# Reading the interface between a nanobody and an SCP2 domain

The target is an SCP2 domain-containing protein from Chloroflexota, and the sequence used here may be just one domain of it. Its binding site combines hydrophobic side chains from helices and strands with loops that carry polar and charged groups.

Target sequence: MTTAEIFDAMVQNVNPSAASGLNKTFQWNITGDDPGVYAIKVENGQAELIKGGVEKPDITLTVSDKDWASIVEGKLDPTTAFMTGKIKISGDMMLAMRLQNLFNRPR

The binder is a 124-residue nanobody, which starts as: EVQLVESGGGVVQPGGSLRLSCAASGFTIRSYNLYWYRQAAGIERELIASINLRGDANYVDSVKGRFTISRDNSENTMYLQMNSLRAEDTGLYYCAALLASGGLISLFKNPDYWGQGTLVTVSS

A model of the two together, with the target as the first chain:
């Protein structure tokens, strides 16, 4: 899957229970061979993909295209990726730690 | 009662090998991601290897090529084969288990279960 296809699938797989009452914007800065900036705005239990990102996201994740694909495929768990430095996080770190399973692996 | 119990630690010469075991009781490891952490004196506990429920293994650079993590769901046990041991590998080795999920943002979630640790000493 391309990076763009991955983010299209991710927005379709947002957990509605976890999204309820949330008003936050998550941004990814994907590096590597298939790079891009993608934001997903979660508001009122709904999610919107914004290709190209937004000016002031609540949290930004920076990760290579290959590493993000490995996470989405289930080959690399997110805890390992973070603890080994494959994902860099800036912004609301507490948000990342509290919102388990908001974005699920695409089928 | 849920337990993770490490074994196989000991004293070994530089260049030597050890095999650590992590036996689970009170739950099945089948649905869990499994981890080895180590803690040297005066240092925070660090992740060194992981293996997901599919058997995909990941390592930090300092142990890659020397250590091999594996799991045996039928024995409810995880292993760490440690080869080419160095003095810097000395420390207390913990196994840990975290229930696997499909979440992509659960980036820093504490394991559900921890072992008590087994001591590995690499000295001349």
């Amino acid at each position: 899957m391309t990076t763009a296809e991955i983010f299209d699938a991710m927005v379709q797989n947002v957990n509605p229970s976890a999204a309820s009452g949330l008003n936050k914007t998550f941004q990814w800065n994907i590096t590597g061979d298939d790079p891009g900036v993608y934001a997903i705005k979660v508001e009122n239990g709904q999610a919107e993909l914004i290709k190209g990102g937004v000016e002031k996201p609540d949290i930004t994740l920076t990760v290579s295209d290959k590493d993000w694909a490995s996470i989405v495929e289930g080959k690399l768990d997110p805890t390992t990726a973070f603890m080994t430095g494959k994902i860099k996080i800036s912004g609301d770190m507490m948000l990342a730690m509290r919102l388990q399973n908001l974005f699920n692996r695409p089928r | 009662e849920v337990q993770l119990v490490e074994s196989g630690g000991g004293v070994v010469q530089p260049g030597g090998s050890l095999r650590l075991s992590c036996a689970a009781s009170g739950f099945t490891i089948r649905s869990y991601n499994l981890y080895w952490y180590r803690q040297a004196a005066g240092i925070e506990r660090e992740l060194i290897a992981s293996i997901n429920l599919r058997g995909d293994a990941n390592y930090v650079d300092s142990v890659k090529g020397r250590f091999t993590i594996s799991r045996d769901n039928s024995e409810n046990t995880m292993y760490l084969q440690m080869n080419s041991l160095r003095a810097e590998d000395t420390g207390l080795y913990y196994c840990a288990a975290l229930l696997a999920s499909g979440g992509l943002i659960s980036l820093f979630k504490n394991p559900d279960y921890w072992g008590q640790g087994t001591l590995v000493t690499v000295s001349s």

Numbering runs sequentially along each chain and follows no antibody scheme. Every structure and every effect on binding described here comes from computation, not experiment. Each trial makes one edit to the best design so far and is judged against that design.

## CDR3 and the neighbouring CDR1

Trial 1 is Ser101Ala, in CDR3, where the binder's serine hydrogen-bonds to target Asn101. What does this edit do to the binder's affinity for the target?

Result: It lowers the predicted affinity, and serine stays. The variant cannot be placed reliably on the target. Alanine lacks the hydroxyl, so loss of the hydrogen bond is a plausible cause.

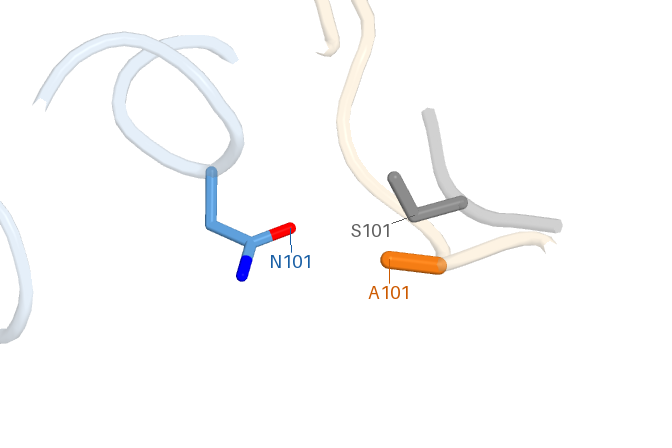
Ser101Ala beside target Asn101, with the old side chain in gray, the new one in orange and the target in blue. Here and below, any dashes link polar atoms that lie close in one sampled model; the text follows the consensus of the predictions, so the two can differ.

Trial 2 is Ile105Phe. This CDR3 isoleucine rests against target Trp28 and Phe103. If we make the edit, do we lose affinity?

Result: Probably, by the prediction, so isoleucine is kept. No dependable bound structure emerges. Phenylalanine is also hydrophobic, but its broad, rigid ring may fit this space less well.

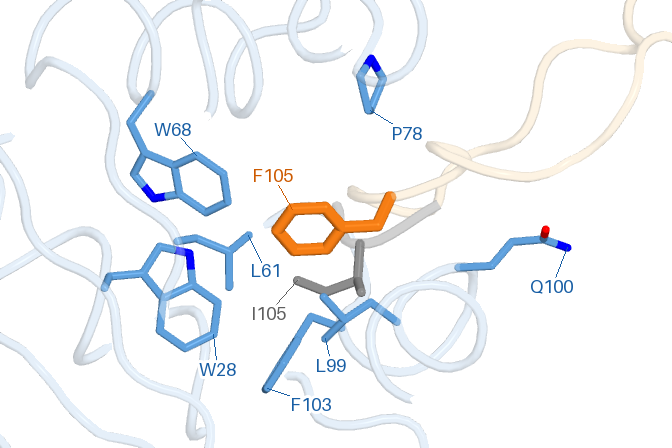
Ile105Phe among target residues including Trp28, Leu61, Trp68 and Phe103.

Trial 3 is Ala100Asp, at a CDR3 alanine with no consistent target contact. In which direction does affinity move?

Result: Upward, as computed, and Ala100Asp is carried forward. The aspartate has no consistent partner in this model either, so the contacts do not explain the gain.

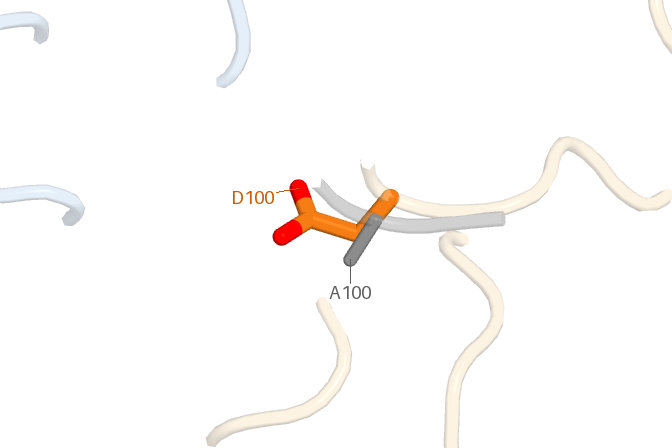
Ala100Asp, with no target residue near enough to be drawn.

Trial 4 is Tyr35Pro. In CDR1, this tyrosine hydrogen-bonds to target Asp77 and lies against both Asp77 and Thr79. How would you evaluate the effect on affinity?

Result: Predicted affinity decreases sharply, and tyrosine stays. The binding arrangement becomes uncertain. Proline removes the ring and its hydroxyl, and it may also distort the local backbone.

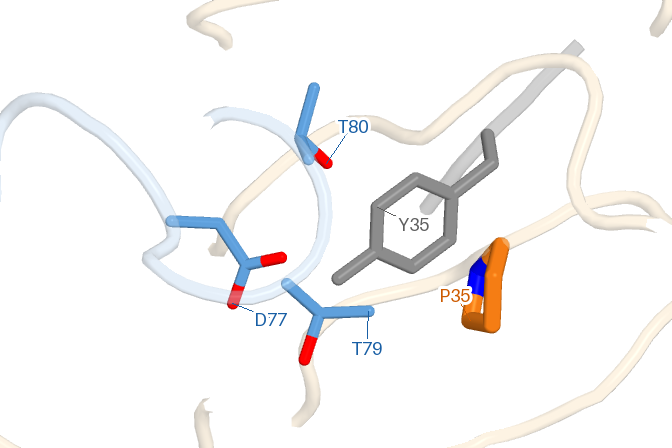
Tyr35Pro with target Asp77, Thr79 and Thr80.

Trial 5 is Ser106Trp, at a CDR3 serine that touches target Gln100. What does the edit do to affinity?

Result: It lowers the modelled affinity, so serine remains. Tryptophan still meets target Gln100 and also reaches Pro78. Accommodating so large a ring may cost more than the added contact returns.

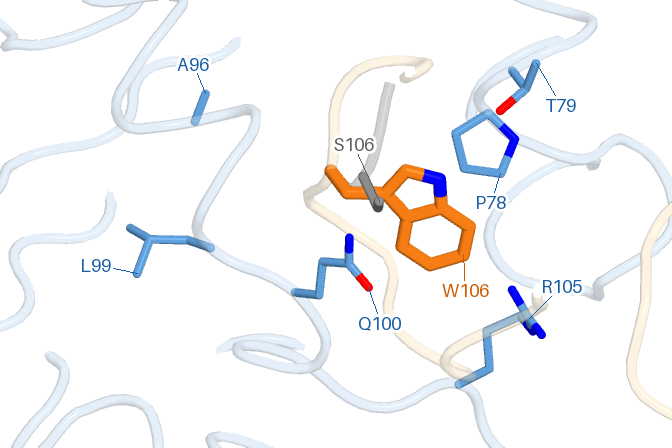
Ser106Trp near target Pro78, Thr79 and Gln100.

## CDR3 at the hydrophobic patch

Trial 6 is Ile105Tyr. In the best design so far, the binder's Ile105 sits against target Phe103. Do we lose affinity with this edit?

Result: Yes, predicted affinity falls steeply, and the edit is dropped. There is no trustworthy placement to inspect. Tyrosine brings a wide ring and a polar hydroxyl into hydrophobic surroundings, and either could be costly.

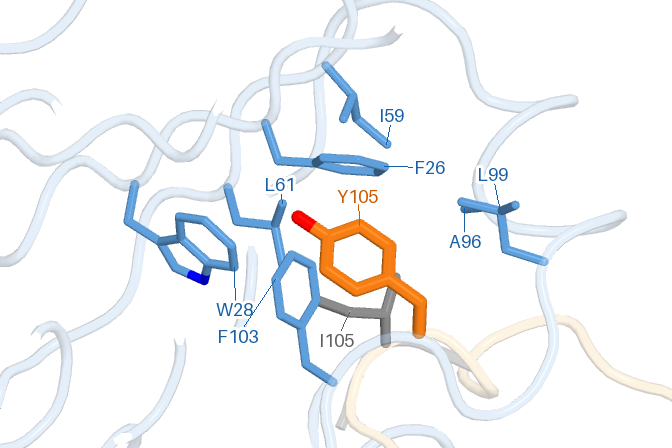
Ile105Tyr among target Phe26, Trp28, Leu61 and Phe103.

Trial 7 is Leu104Pro. The binder's leucine nestles among target Met10, Trp68, Ile71, Val72, Phe103, Asn104 and Arg105, and its backbone hydrogen-bonds to that of Phe103. Which way does affinity move?

Result: Far downward in the prediction, so leucine stays. The variant finds no convincing bound position. Proline has less reach and no backbone amide hydrogen, so it probably compromises both the packing and the backbone pairing.

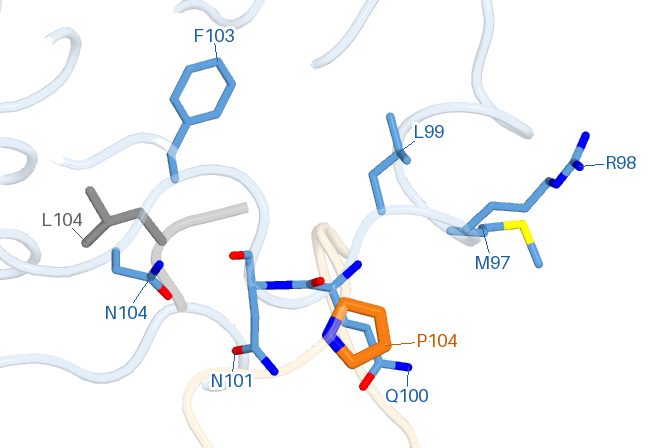
Leu104Pro laid onto the earlier design's pose, near target Gln100, Asn101, Phe103 and Asn104.

Trial 8 is Leu104Ile, which exchanges that same leucine, seated against target Trp68, Ile71 and their neighbours, for its isomer. What effect on affinity would you expect?

Result: Computed affinity decreases greatly, and leucine is again retained. The complex cannot be modelled with confidence. Isoleucine matches leucine in size but branches closer to the backbone, which suggests that shape matters here as well as hydrophobicity.

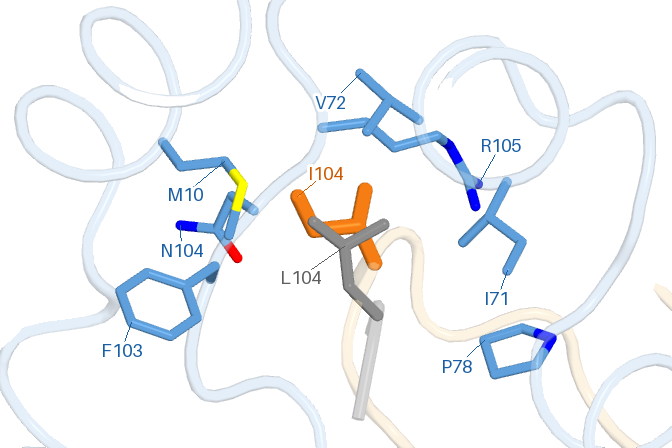
Leu104Ile with target Met10, Ile71, Val72 and Phe103.

Trial 9 is Phe108Gly. This CDR3 ring leans on target Phe82 and Met93. What does removing it do to affinity?

Result: It raises the predicted affinity, and Phe108Gly joins Ala100Asp in the best design so far. Glycine only grazes target Phe82 and Met83, so direct contacts do not account for the gain. Perhaps added backbone freedom offsets the lost packing.

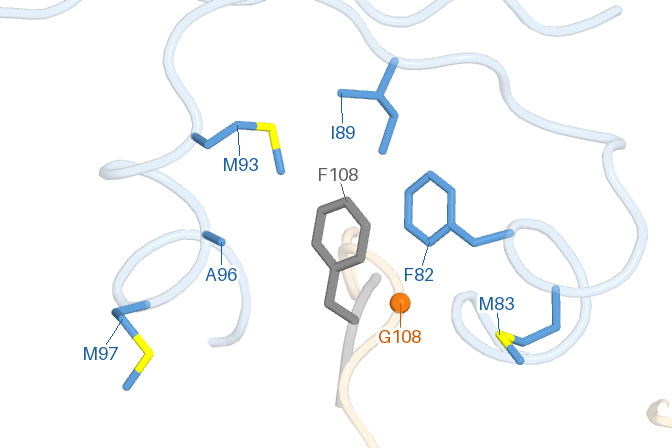
Phe108Gly facing target Phe82, Met83, Met93 and Met97.

## CDR2 and the polar edge of the site

Trial 10 is Ser50Asn. This CDR2 serine sits against target Thr80 and hydrogen-bonds to it. If we make the edit, does affinity suffer?

Result: Yes, modelled affinity falls a long way, and serine stays. Asparagine keeps the contacts with target Thr80 and adds a hydrogen bond to Asp77. Elsewhere, binder Tyr35 loses contact with target Thr79. Binder Ser106 leaves target Pro78, which binder Leu107 now touches, and bonds to target Thr79 through its backbone instead of its side chain. The larger residue may be nudging its neighbours out of a better arrangement.

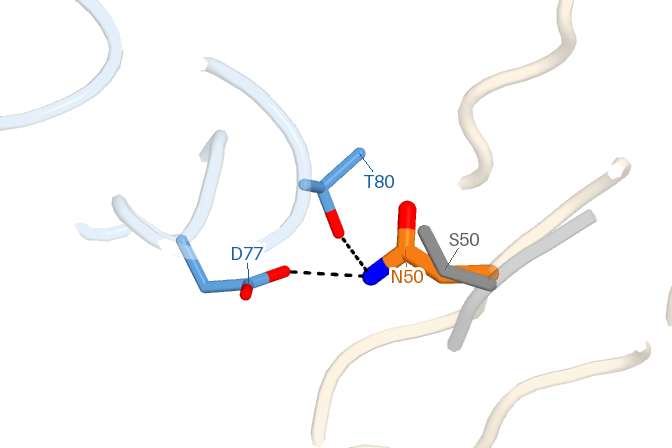
Ser50Asn beside target Asp77 and Thr80.

Trial 11 is Asn58Leu, at a CDR2 asparagine that lies against target Leu76. In which direction does affinity go?

Result: Steeply downward, as predicted by the calculation, so asparagine remains. No reliable bound geometry is found. Although target Leu76 is hydrophobic, it lies between the charged Lys75 and Asp77, and this stretch may suit a polar amide better.

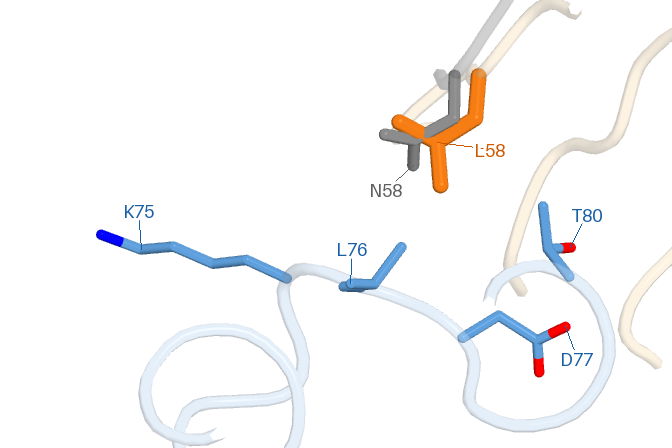
Asn58Leu with target Lys75, Leu76, Asp77 and Thr80.

## The hydrophobic patch and the CDR1 contact

Trial 12 is Ile105Tyr again, now in a binder carrying Gly108, where the isoleucine touches target Leu61 and Phe103. How would you judge its effect on affinity in this setting?

Result: Predicted affinity decreases, and isoleucine is kept. This time the tyrosine can be placed, against target Phe26, Trp28, Leu61 and Gln100, and binder Leu107 also reaches target Leu61. The contact with target Phe103 is gone, however, and the new ones apparently do not make up for isoleucine's fit.

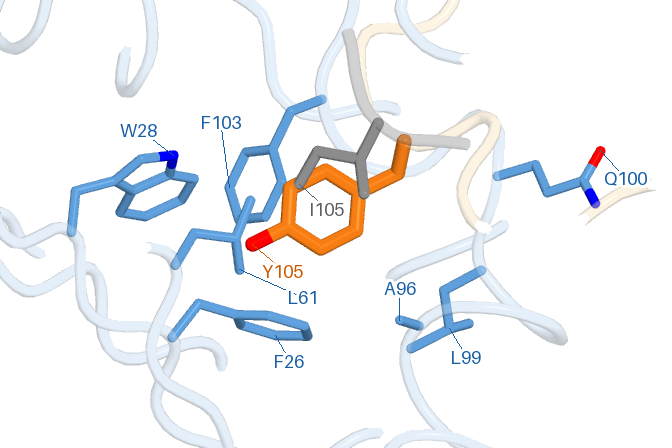
Ile105Tyr with target Phe26, Trp28, Leu61, Gln100 and Phe103.

Trial 13 repeats Leu104Pro in the Gly108 background. The binder's leucine still occupies the cluster around target Trp68 and pairs with the backbone of target Phe103. What does proline do to affinity here?

Result: It lowers the computed affinity severely and is set aside. Once more the binder has no clear placement, suggesting that glycine further along the loop cannot compensate for losing this anchor.

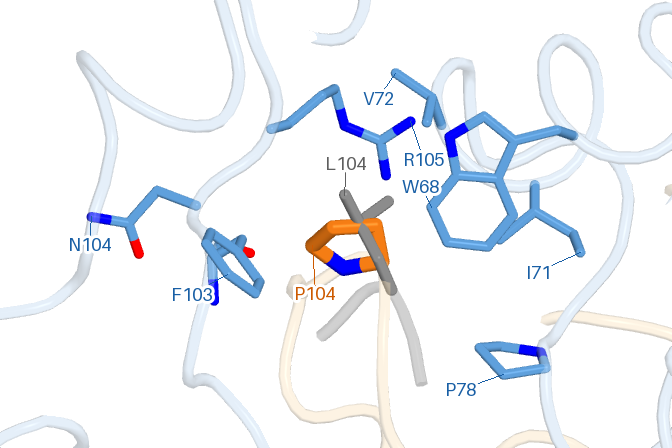
Leu104Pro among target Trp68, Ile71, Val72 and Phe103.

Trial 14 is Asn33Ser, at a CDR1 asparagine resting on target Asp77. If we shorten this side chain, do we lose affinity?

Result: Yes, predicted affinity falls heavily, so asparagine stays. Serine makes no lasting target contact. Binder Leu104 also loses target Trp68, and binder Ser106 loses target Pro78 and its hydrogen bond to Thr79, although binder Leu107 picks up target Pro78. The asparagine may therefore help to position CDR3.

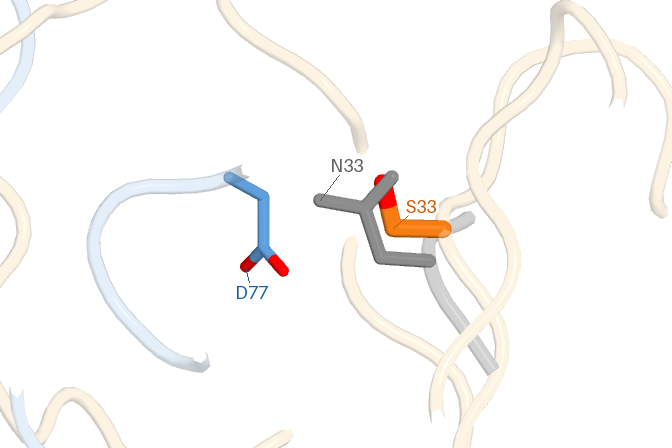
Asn33Ser next to target Asp77.

Trial 15 is Ile105Ala, at the binder isoleucine that contacts target Leu61 and Phe103. Which way does a smaller side chain move affinity?

Result: Far downward in the model, and isoleucine is retained. The bound arrangement is unresolved, but alanine probably leaves hydrophobic space unfilled. Together with the aromatic edits, this points to a preference for a medium-sized aliphatic side chain.

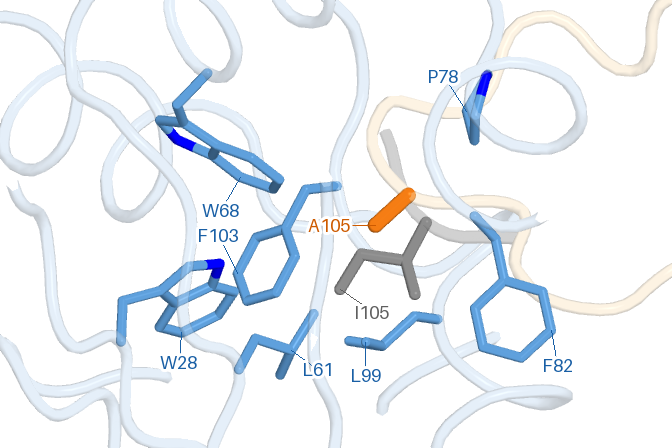
Ile105Ala with target Trp28, Leu61, Trp68 and Phe103.

## CDR2 and the flank of CDR3

Trial 16 is Asn52Thr. This CDR2 asparagine hydrogen-bonds to the backbone of target Gly74. How would you evaluate the edit's effect on affinity?

Result: Predicted affinity increases greatly, and Asn52Thr is carried forward with Ala100Asp and Phe108Gly. Threonine gives up the hydrogen bond and only brushes target Gly74, Lys75, Leu76 and Asp77. These contacts leave the gain unexplained, though a more compact residue may let CDR2 settle more comfortably.

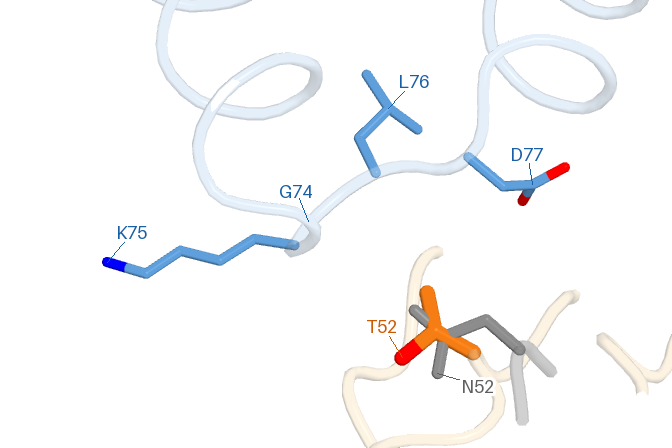
Asn52Thr alongside target Gly74, Lys75, Leu76 and Asp77.

Trial 17 is Gly108Phe, restoring the ring in a binder that now carries Thr52. The glycine makes only glancing contact with target Thr79, Phe82 and Met83. What does the edit do to affinity?

Result: Nothing meaningful; predicted affinity holds steady, and glycine stays. Phenylalanine lies against target Phe82, Ile89, Met93, Met97 and Gln100, and its backbone hydrogen-bonds to Gln100. Binder Tyr37 gains target Met83, while binder Ile105 trades target Leu61 for Phe26 and Gln100. Binder Ser106 loses target Pro78 and its bond to Thr79. Gains and losses may cancel, and glycine's earlier advantage seems to depend on the surrounding sequence.

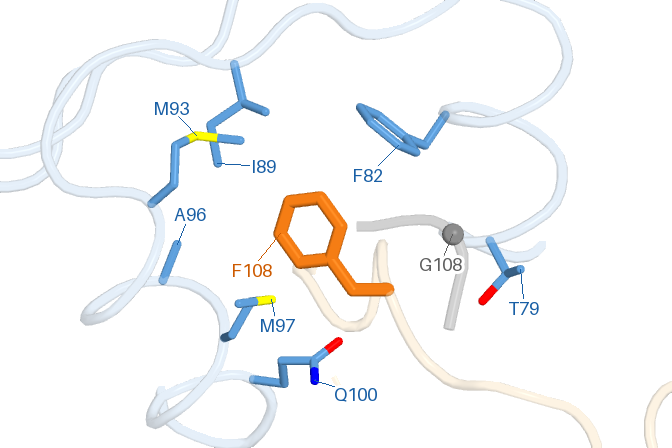
Gly108Phe facing target Phe82, Ile89, Met93, Met97 and Gln100.

Trial 18 is Gly108Leu, at the same binder glycine that skims target Thr79, Phe82 and Met83. If we put an aliphatic side chain here, do we lose affinity?

Result: Yes, computed affinity falls, so glycine remains. Leucine meets target Phe82 and Met97, and binder Ile105 shifts from target Leu61 to Phe26. Binder Ser106 gives up target Pro78 and its side-chain bond to Thr79, instead bonding to Thr79 through its own backbone and to the backbone of target Gln100. Leucine seems to rearrange the loop much as phenylalanine does, with less packing in return.

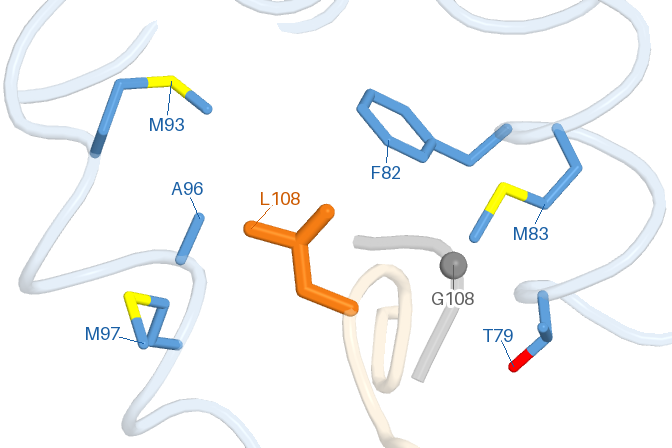
Gly108Leu near target Thr79, Phe82, Met83 and Met97.

Trial 19 is Ser50Lys. The CDR2 serine still touches and hydrogen-bonds to target Thr80. In which direction does affinity move?

Result: Sharply downward by prediction, and serine is kept. No credible placement is obtained. Target Asp77 offers an opposite charge nearby, but lysine, like asparagine, is probably too large for the position.

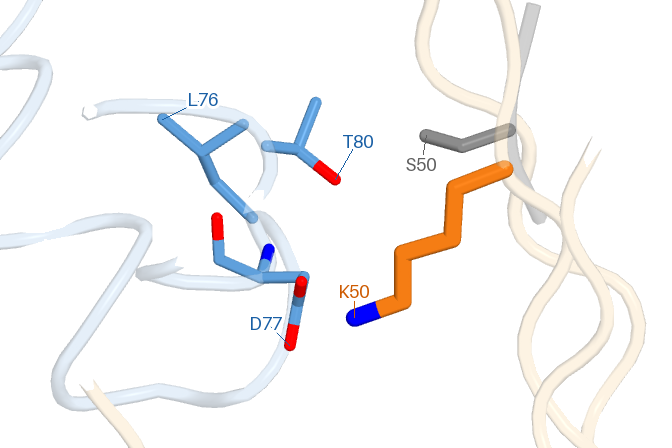
Ser50Lys with target Leu76, Asp77 and Thr80.

## The interface as a whole

The best design overall carries Asn52Thr, Ala100Asp and Phe108Gly. It is predicted to bind far better than the starting design, and its interface is modelled with confidence.

Its sequence is: EVQLVESGGGVVQPGGSLRLSCAASGFTIRSYNLYWYRQAAGIERELIASITLRGDANYVDSVKGRFTISRDNSENTMYLQMNSLRAEDTGLYYCAALLDSGGLISLGKNPDYWGQGTLVTVSS

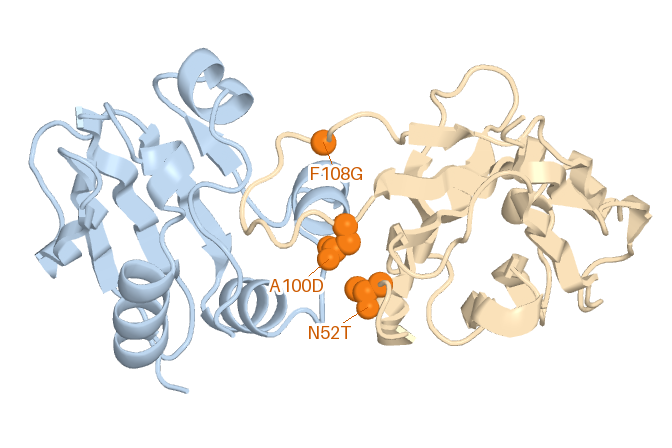
The whole final complex, with the target in pale blue, the binder in pale orange and the side chains that differ from the start as orange spheres.

What, then, does this target want from a binder? The predictions favor a CDR3 with precisely shaped aliphatic side chains. Binder Leu104 fills the cluster around target Trp68, Ile71 and Val72 while pairing with the backbone of target Phe103, and binder Ile105 meets target Leu61 and Phe103. Binder Leu107, which no trial varies, covers the surface around target Phe82 and Met97.

Around this core, the predictions favor closely fitted polar residues. Binder Asn33 and Tyr35 hold target Asp77, and binder Asn58 touches target Leu76 and bonds to the backbone of Lys75. The binder's small Ser50, Ser101 and Ser106 hydrogen-bond to target Thr80, Asn101 and Thr79, respectively. Compact threonine is preferred at binder position 52 and aspartate at 100, where the final model shows a salt bridge to target Arg105 that is not seen when the edit is first made. Binder position 108 needs no side chain, since glycine matches or beats the alternatives tried.

The predictions argue against proline at binder positions 35 and 104, isoleucine at 104, rings or alanine at 105, added bulk at 50 and 106, leucine at 58 and 108, and trimming the polar side chains at 33 and 101. Across this interface, they favor preserving the fit of the existing anchors over simply adding contacts.